The target is a bacterial DUF1667 domain-containing protein, or possibly one domain of it: MRKEITCIGCPMGCRMTAEVEDGKILSVEGYSCNVGKKYAQEELTVPKRMVTSLVHVRGSSRPLPVRTSAPIEKSKIFDCLREIRACEITPPVKIGDVIISRVCGTQADIVATREVF

Its site spans strands, neighbouring loops and a helical surface. The starting binder is a nanobody: EVQLVESGGGVVQPGGSLRLSCAASGFELYEYFLYWYRQAAGIERELIASIDSFNFTHYVDSVKGRFTISRDNSENTMYLQMNSLRAEDTGLYYCAAESVDGYIYEDDDPVDYWGQGTLVTVSS

Modelled complex:
Amino acid sequence: MRKEITCIGCPMGCRMTAEVEDGKILSVEGYSCNVGKKYAQEELTVPKRMVTSLVHVRGSSRPLPVRTSAPIEKSKIFDCLREIRACEITPPVKIGDVIISRVCGTQADIVATREVF
Amino acid sequence: EVQLVESGGGVVQPGGSLRLSCAASGFELYEYFLYWYRQAAGIERELIASIDSFNFTHYVDSVKGRFTISRDNSENTMYLQMNSLRAEDTGLYYCAAESVDGYIYEDDDPVDYWGQGTLVTVSS
């Protein structure tokens, strides 16, 4: 799929053309500098990030660190954090244990990064 | 050189307020889970507040509603706002940082960096 964008990252305002498939850039043409290239990558991709957070532990004031098992869409981060904040775990938990399966309907789980008894 | 340096401790009357600061150098605070601990005389250091990289916070029951942990990533500094202080809040306050990517569980203390502590005394 071809898309045209205009870079707003610098005063030149380069017009660029990109080939995009499944939220990934296959190629980009028309940029004059790395700013334009970076701008196209950020505008045309579905940004995904690993999420790390702390989850409540029943019977303890020390929370347990957790993370997503894979990057999730940036637009879902707030909803992911809401699910984590609503969650309370009961020990024991081992490193890698799934705390929340398929968080926010994604393919990612929330997994423990520390052990607790 | 990697350091956490606390400041803002002092003597305050019951019901008073203090704001502690924890300034980091040599690393970026946004890459860490951040904690405040306190230690009263003769007692083991206790975790009292934590904040993750998305500013979600957790508190021990004895400080909920009175203490607020926060961070300012542009100043690379974490804070503890302490209100409605009580005599039992007297102690040495430490800031601490734990890497968000810390999968290694080879000891009982996951903290990567500790501050040296700042003293808070609550007395009439």
């Amino acid at each position: 799929m071809r898309k045209e964008i205009t870079c707003i990252g610098c005063p030149m305002g380069c017009r660029m053309t990109a080939e995009v498939e499944d939220g990934k850039i296959l190629s980009v043409e028309g940029y004059s500098c790395n700013v334009g290239k970076k701008y196209a990558q950020e505008e045309l991709t579905v940004p995904k990030r690993m999420v790390t957070s702390l989850v409540h532990v029943r019977g303890s004031s020390r929370p347990l660190p957790v993370r997503t098992s894979a990057p999730i869409e940036k637009s879902k981060i707030f909803d992911c954090l809401r699910e984590i904040r609503a969650c309370e775990i009961t020990p024991p938990v081992k490193i890698g244990d799934v705390i929340i399966s398929r968080v926010c309907g994604t393919q990612a789980d929330i997994v423990a990064t520390r052990e607790v008894f | 050189e990697v350091q956490l340096v606390e400041s803002g401790g002092g003597v305050v009357q019951p019901g008073g307020s203090l704001r502690l600061s924890c300034a980091a150098s040599g690393f970026e605070l946004y890459e860490y889970f951040l904690y405040w601990y306190r230690q009263a005389a003769g007692i083991e250091r206790e975790l009292i507040a934590s904040i993750d990289s998305f500013n979600f916070t957790h508190y021990v029951d004895s400080v909920k509603g009175r203490f607020t942990i926060s961070r300012d990533n542009s100043e690379n500094t974490m804070y503890l706002q302490m209100n409605s202080l009580r005599a039992e809040d007297t102690g040495l306050y430490y800031c601490a940082a734990e890497s968000v990517d810390g999968y290694i569980y080879e000891d009982d203390d996951p903290v990567d960096y500790w501050g040296q502590g700042t003293l808070v005394t609550v007395s009439s």

Numbering is sequential along each chain, without an antibody scheme. Binder F33 and D52 meet the target strand T52–L54, while binder F54 and F56 cover the target's helical I77, L81 and R85. The framework meets target R62, and CDR3 reaches target R67, I95 and R114. All structures and binding outcomes here are computer predictions, not measurements.

The mutant Y105W is expected to reduce affinity. In the parent sequence, meaning the best design so far, this CDR3 tyrosine rests against target I95 and R114. The mutant cannot be placed reliably, so a poor fit for the larger ring is only an inference.

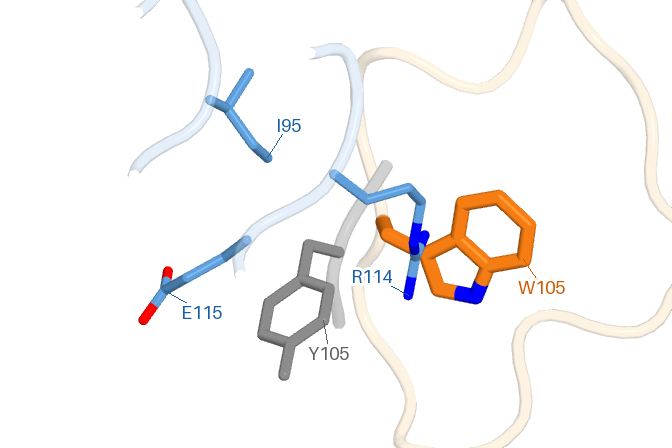
Y105W is overlaid on the earlier pose, with the old side chain gray, the new one orange, and target I95, R114 and E115 blue. These views use one predicted model apiece and draw its polar contacts as dashes; a bond that most other predictions lack is treated as absent in the text.

With Y35W/V100Y/D107Y/P110E, predicted binding is weaker. Binder V100 and P110 originally lie against target T52 and R114, while Y35 and D107 only graze target L54 and R114. Three enlarged side chains could crowd the interface, but no single change can be blamed.

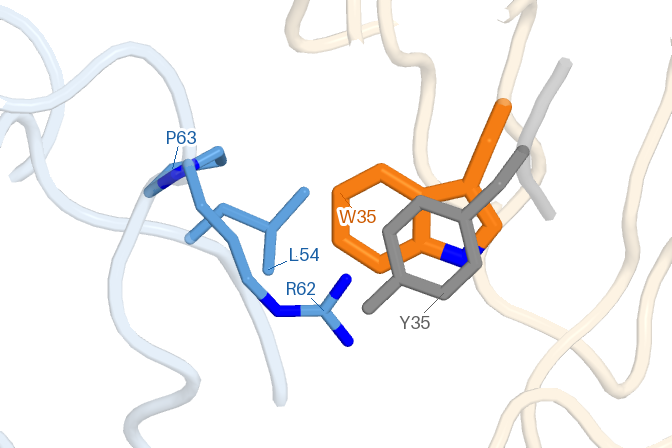
Y35W is shown with target L54, R62 and P63.

Y35E is predicted to destabilize the complex. The CDR1 tyrosine's marginal contact with target L54 explains little, though a charge may be unwelcome beside that leucine.

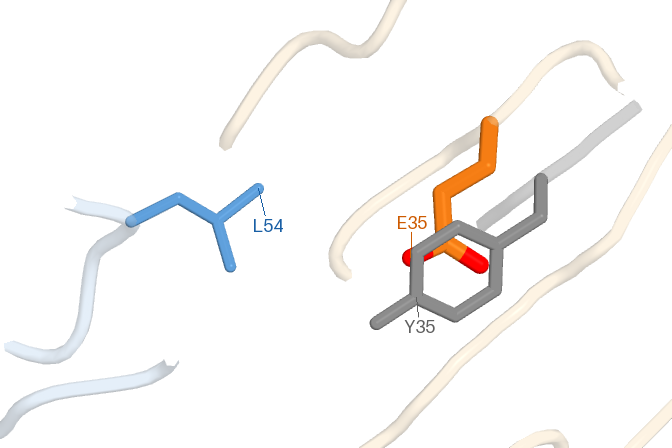
Y35E is shown beside target L54.

P110E alone makes the nanobody less likely to bind, by the model. The CDR3 proline sits against target R114. Glutamate could in principle pair with arginine, but no dependable bound structure emerges. Proline's rigid ring may be helping to shape the loop.

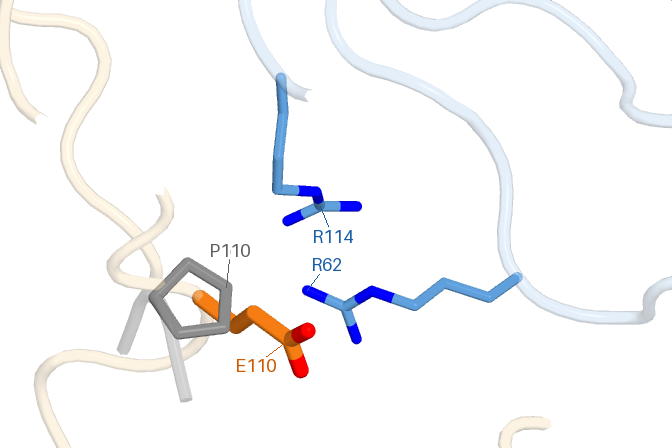
P110E appears with target R62 and R114.

Predicted binding is also weaker for P110N. Asparagine is neutral, so charge alone cannot explain both substitutions. Losing proline's rigidity, or its fit against target R114, could.

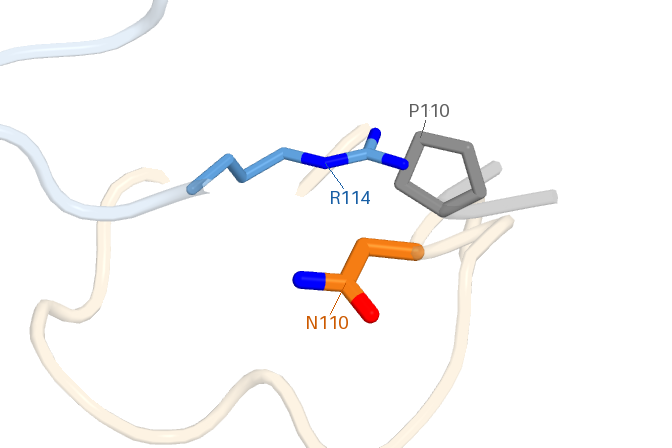
P110N appears beside target R114.

S53N is expected to enhance affinity, and it joins the parent sequence. The CDR2 serine scarcely reaches target T52, whereas the longer asparagine hydrogen-bonds to it. Binder D52 also gains a hydrogen bond to the backbone of target L54, although binder F54 loses contact with target V51. Better polar pairing along the strand plausibly outweighs that loss.

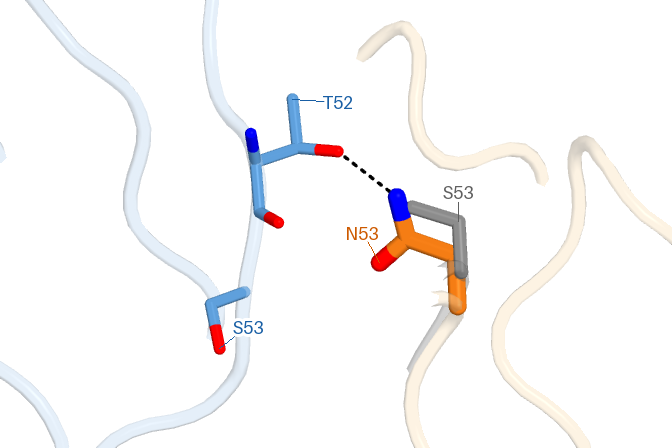
S53N is drawn with target T52 and S53.

On this new parent sequence, D52N is predicted to destabilize the complex severely. The aspartate hydrogen-bonds to target S53 and the backbone of target L54. Asparagine is similar in size but removes the charge and turns an acceptor into a donor, which probably upsets this network.

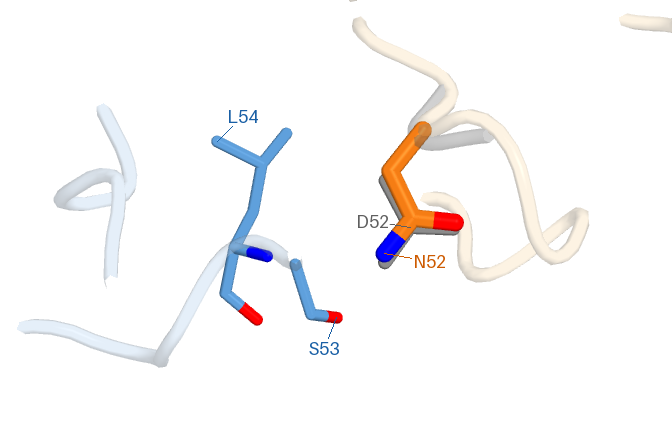
D52N is overlaid on the earlier pose beside target S53 and L54.

D52N/F56I/H58Y/I104L gives much weaker predicted binding. Besides altering D52, it replaces binder F56, which leans on target R85, and H58, which hydrogen-bonds to target H56 and touches L54 and P63. Binder I104 has only glancing contacts. D52N is very costly alone, so the other changes cannot be judged here.

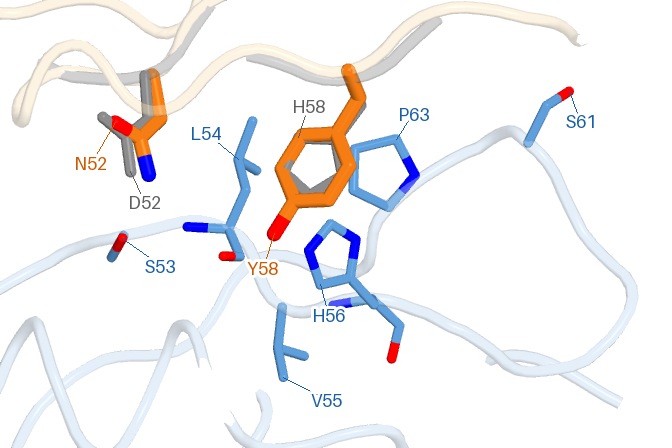
H58Y and D52N are overlaid on the earlier pose near target S53, L54, H56 and P63.

F56K is expected to reduce affinity sharply. An aromatic ring can lie flat against an arginine such as target R85. Lysine gives up that surface and brings a positive charge that R85 would likely repel.

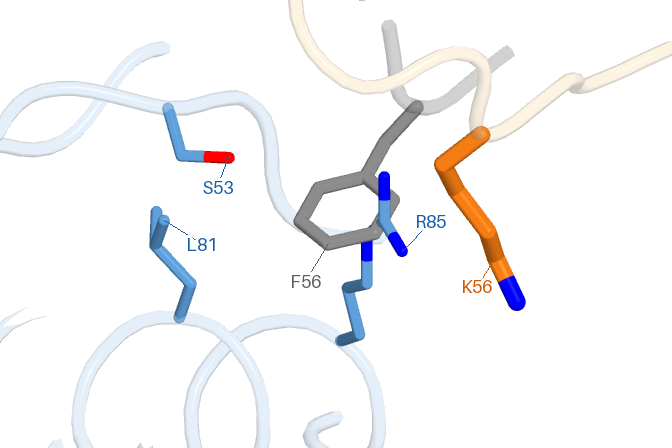
F56K is shown with target S53, L81 and R85.

For F56W, predicted binding is weaker, though the drop is smaller than with lysine. Tryptophan keeps the contact with target R85 and also reaches L81. The contacts do not explain the loss, a reminder that touching more need not mean fitting better.

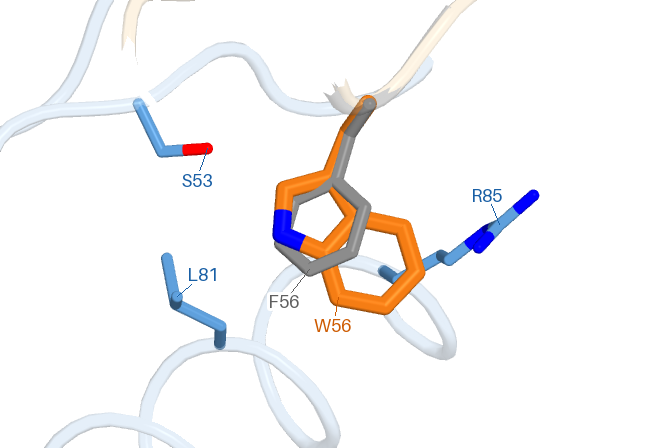
F56W is shown near target L81 and R85, with the old binder overlaid on the new pose.

P110Y leaves the nanobody less likely to bind, by the model. Tyrosine stays against target R114 and hydrogen-bonds to target R62, while binder V100 gains a backbone hydrogen bond to target T52. A loss despite these additions again suggests that proline contributes through loop shape.

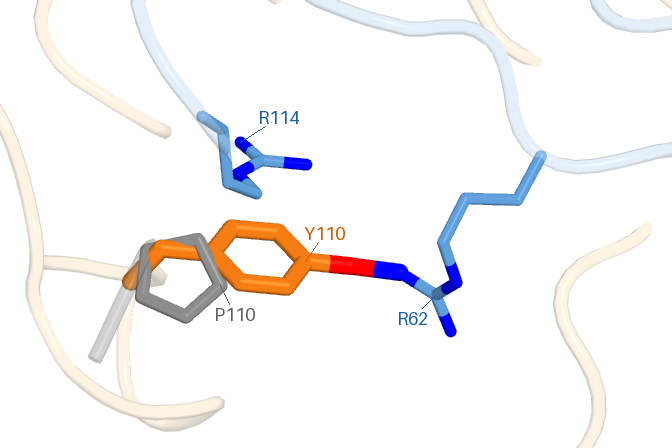
P110Y is drawn with target R62 and R114.

F54I/Y103Q/E106Y/P110D is predicted to destabilize the complex greatly. It removes the binder's ring from target I77 and L81, and its proline from target R114. In the parent sequence, Y103 only brushes target I95 and T113, and E106 has no consistent partner, so F54I and P110D are the likelier causes.

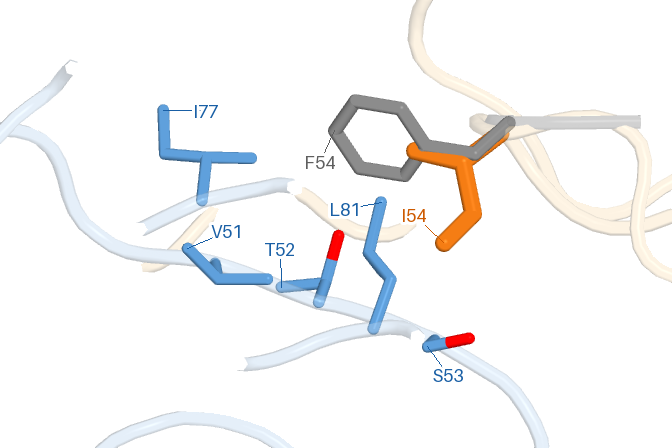
F54I is overlaid on the earlier pose among target V51, T52, S53, I77 and L81.

F54I by itself is expected to reduce affinity greatly, so it could account for the preceding result. Isoleucine is hydrophobic, but its shorter, branched shape probably cannot cover target I77 and L81 as a flat ring does.

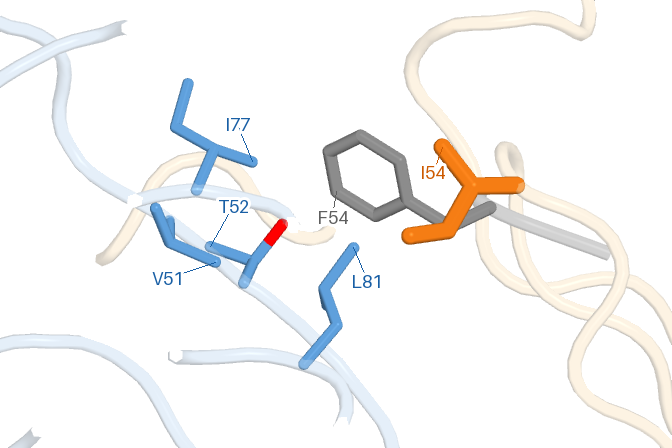
F54I alone is overlaid on the earlier pose near target V51, T52, I77 and L81.

With I104Y, predicted binding is stronger, and the change is carried forward alongside S53N. The CDR3 isoleucine merely skims target I95, G96, V111 and A112. With tyrosine there, the binder's backbone hydrogen-bonds to the backbone of target T113 and E115. The new side chain may therefore act indirectly, settling the loop where the main chains can pair.

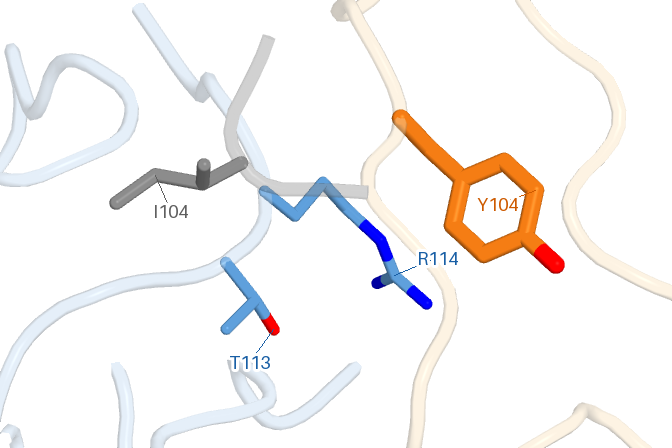
I104Y is shown near target T113 and R114, with the old binder overlaid on the new pose.

The mutant F33A/F54I/G102H/Y103I is far less likely to bind, by the model. Alanine removes the CDR1 ring that spans target T52, S53, L54 and P65. Histidine adds bulk near target T113, and Y103I removes a side chain that now hydrogen-bonds to target R67. Any could hurt, but F54I, already costly alone, obscures their effects.

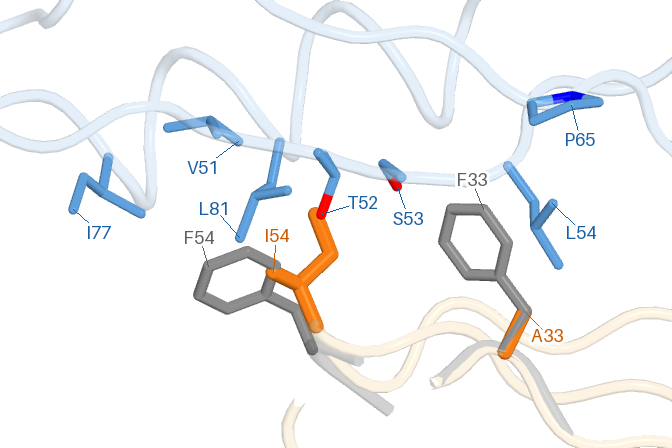
F54I and F33A are overlaid on the earlier pose with target T52, S53, L54, P65, I77 and L81.

F54Y/F56Y/V100A/E106D is predicted to stabilize the complex, and all four changes are kept. Binder Y54 preserves the ring against target I77 and L81, while Y56 stays on target R85 and adds a hydrogen bond to its backbone. A100 exchanges valine's packing against target T52 for a backbone hydrogen bond. Binder E106 lay near the like-charged target E115 and touched F117; the shorter D106 only grazes target I95, perhaps easing repulsion.

Elsewhere in CDR3, G102 gains a backbone hydrogen bond to target R67, Y104 meets target G96, and Y105 pairs its backbone with that of target T113. The benefit belongs to the set, since none of these changes is tested alone.

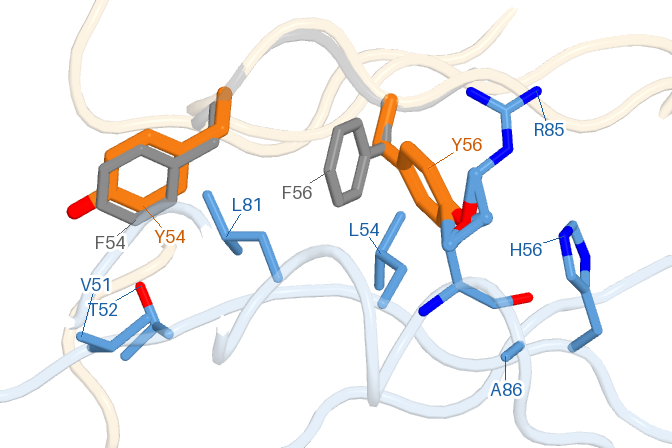
F54Y and F56Y are shown with target residues including T52, L54, L81 and R85.

The best design overall is S53N/F54Y/F56Y/V100A/I104Y/E106D, with a confidently modelled interface and much stronger predicted binding than the start: EVQLVESGGGVVQPGGSLRLSCAASGFELYEYFLYWYRQAAGIERELIASIDNYNYTHYVDSVKGRFTISRDNSENTMYLQMNSLRAEDTGLYYCAAESADGYYYDDDDPVDYWGQGTLVTVSS

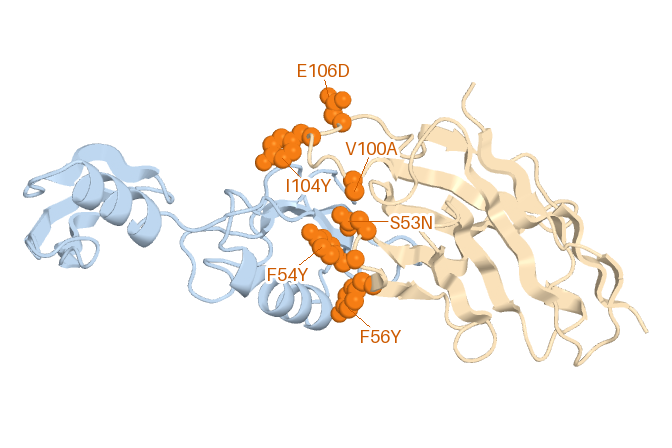
The final complex shows the target in pale blue and the binder in pale orange, with side chains that differ from the start as orange spheres.

Against this target, the predictions favor a CDR2 that combines precise polar contacts with aromatic cover. Binder D52 and N53 supply hydrogen bonds to the target's T52–L54 strand. Binder positions 54 and 56 suit phenylalanine or tyrosine, facing target I77, L81 and R85. Binder F33, H58 and the framework's Y37 and L47 extend the interface, though none is tested individually.

In CDR3, the predictions favor tyrosines at 104 and 105, proline at 110, and a backbone able to pair with the target around T113. In the final model, binder E98 and D107 also form salt bridges with target R114. The changes to avoid, by the model, are an amide at binder position 52, isoleucine at 54, lysine at 56, tryptophan at 56 or 105, glutamate at 35, and replacement of P110.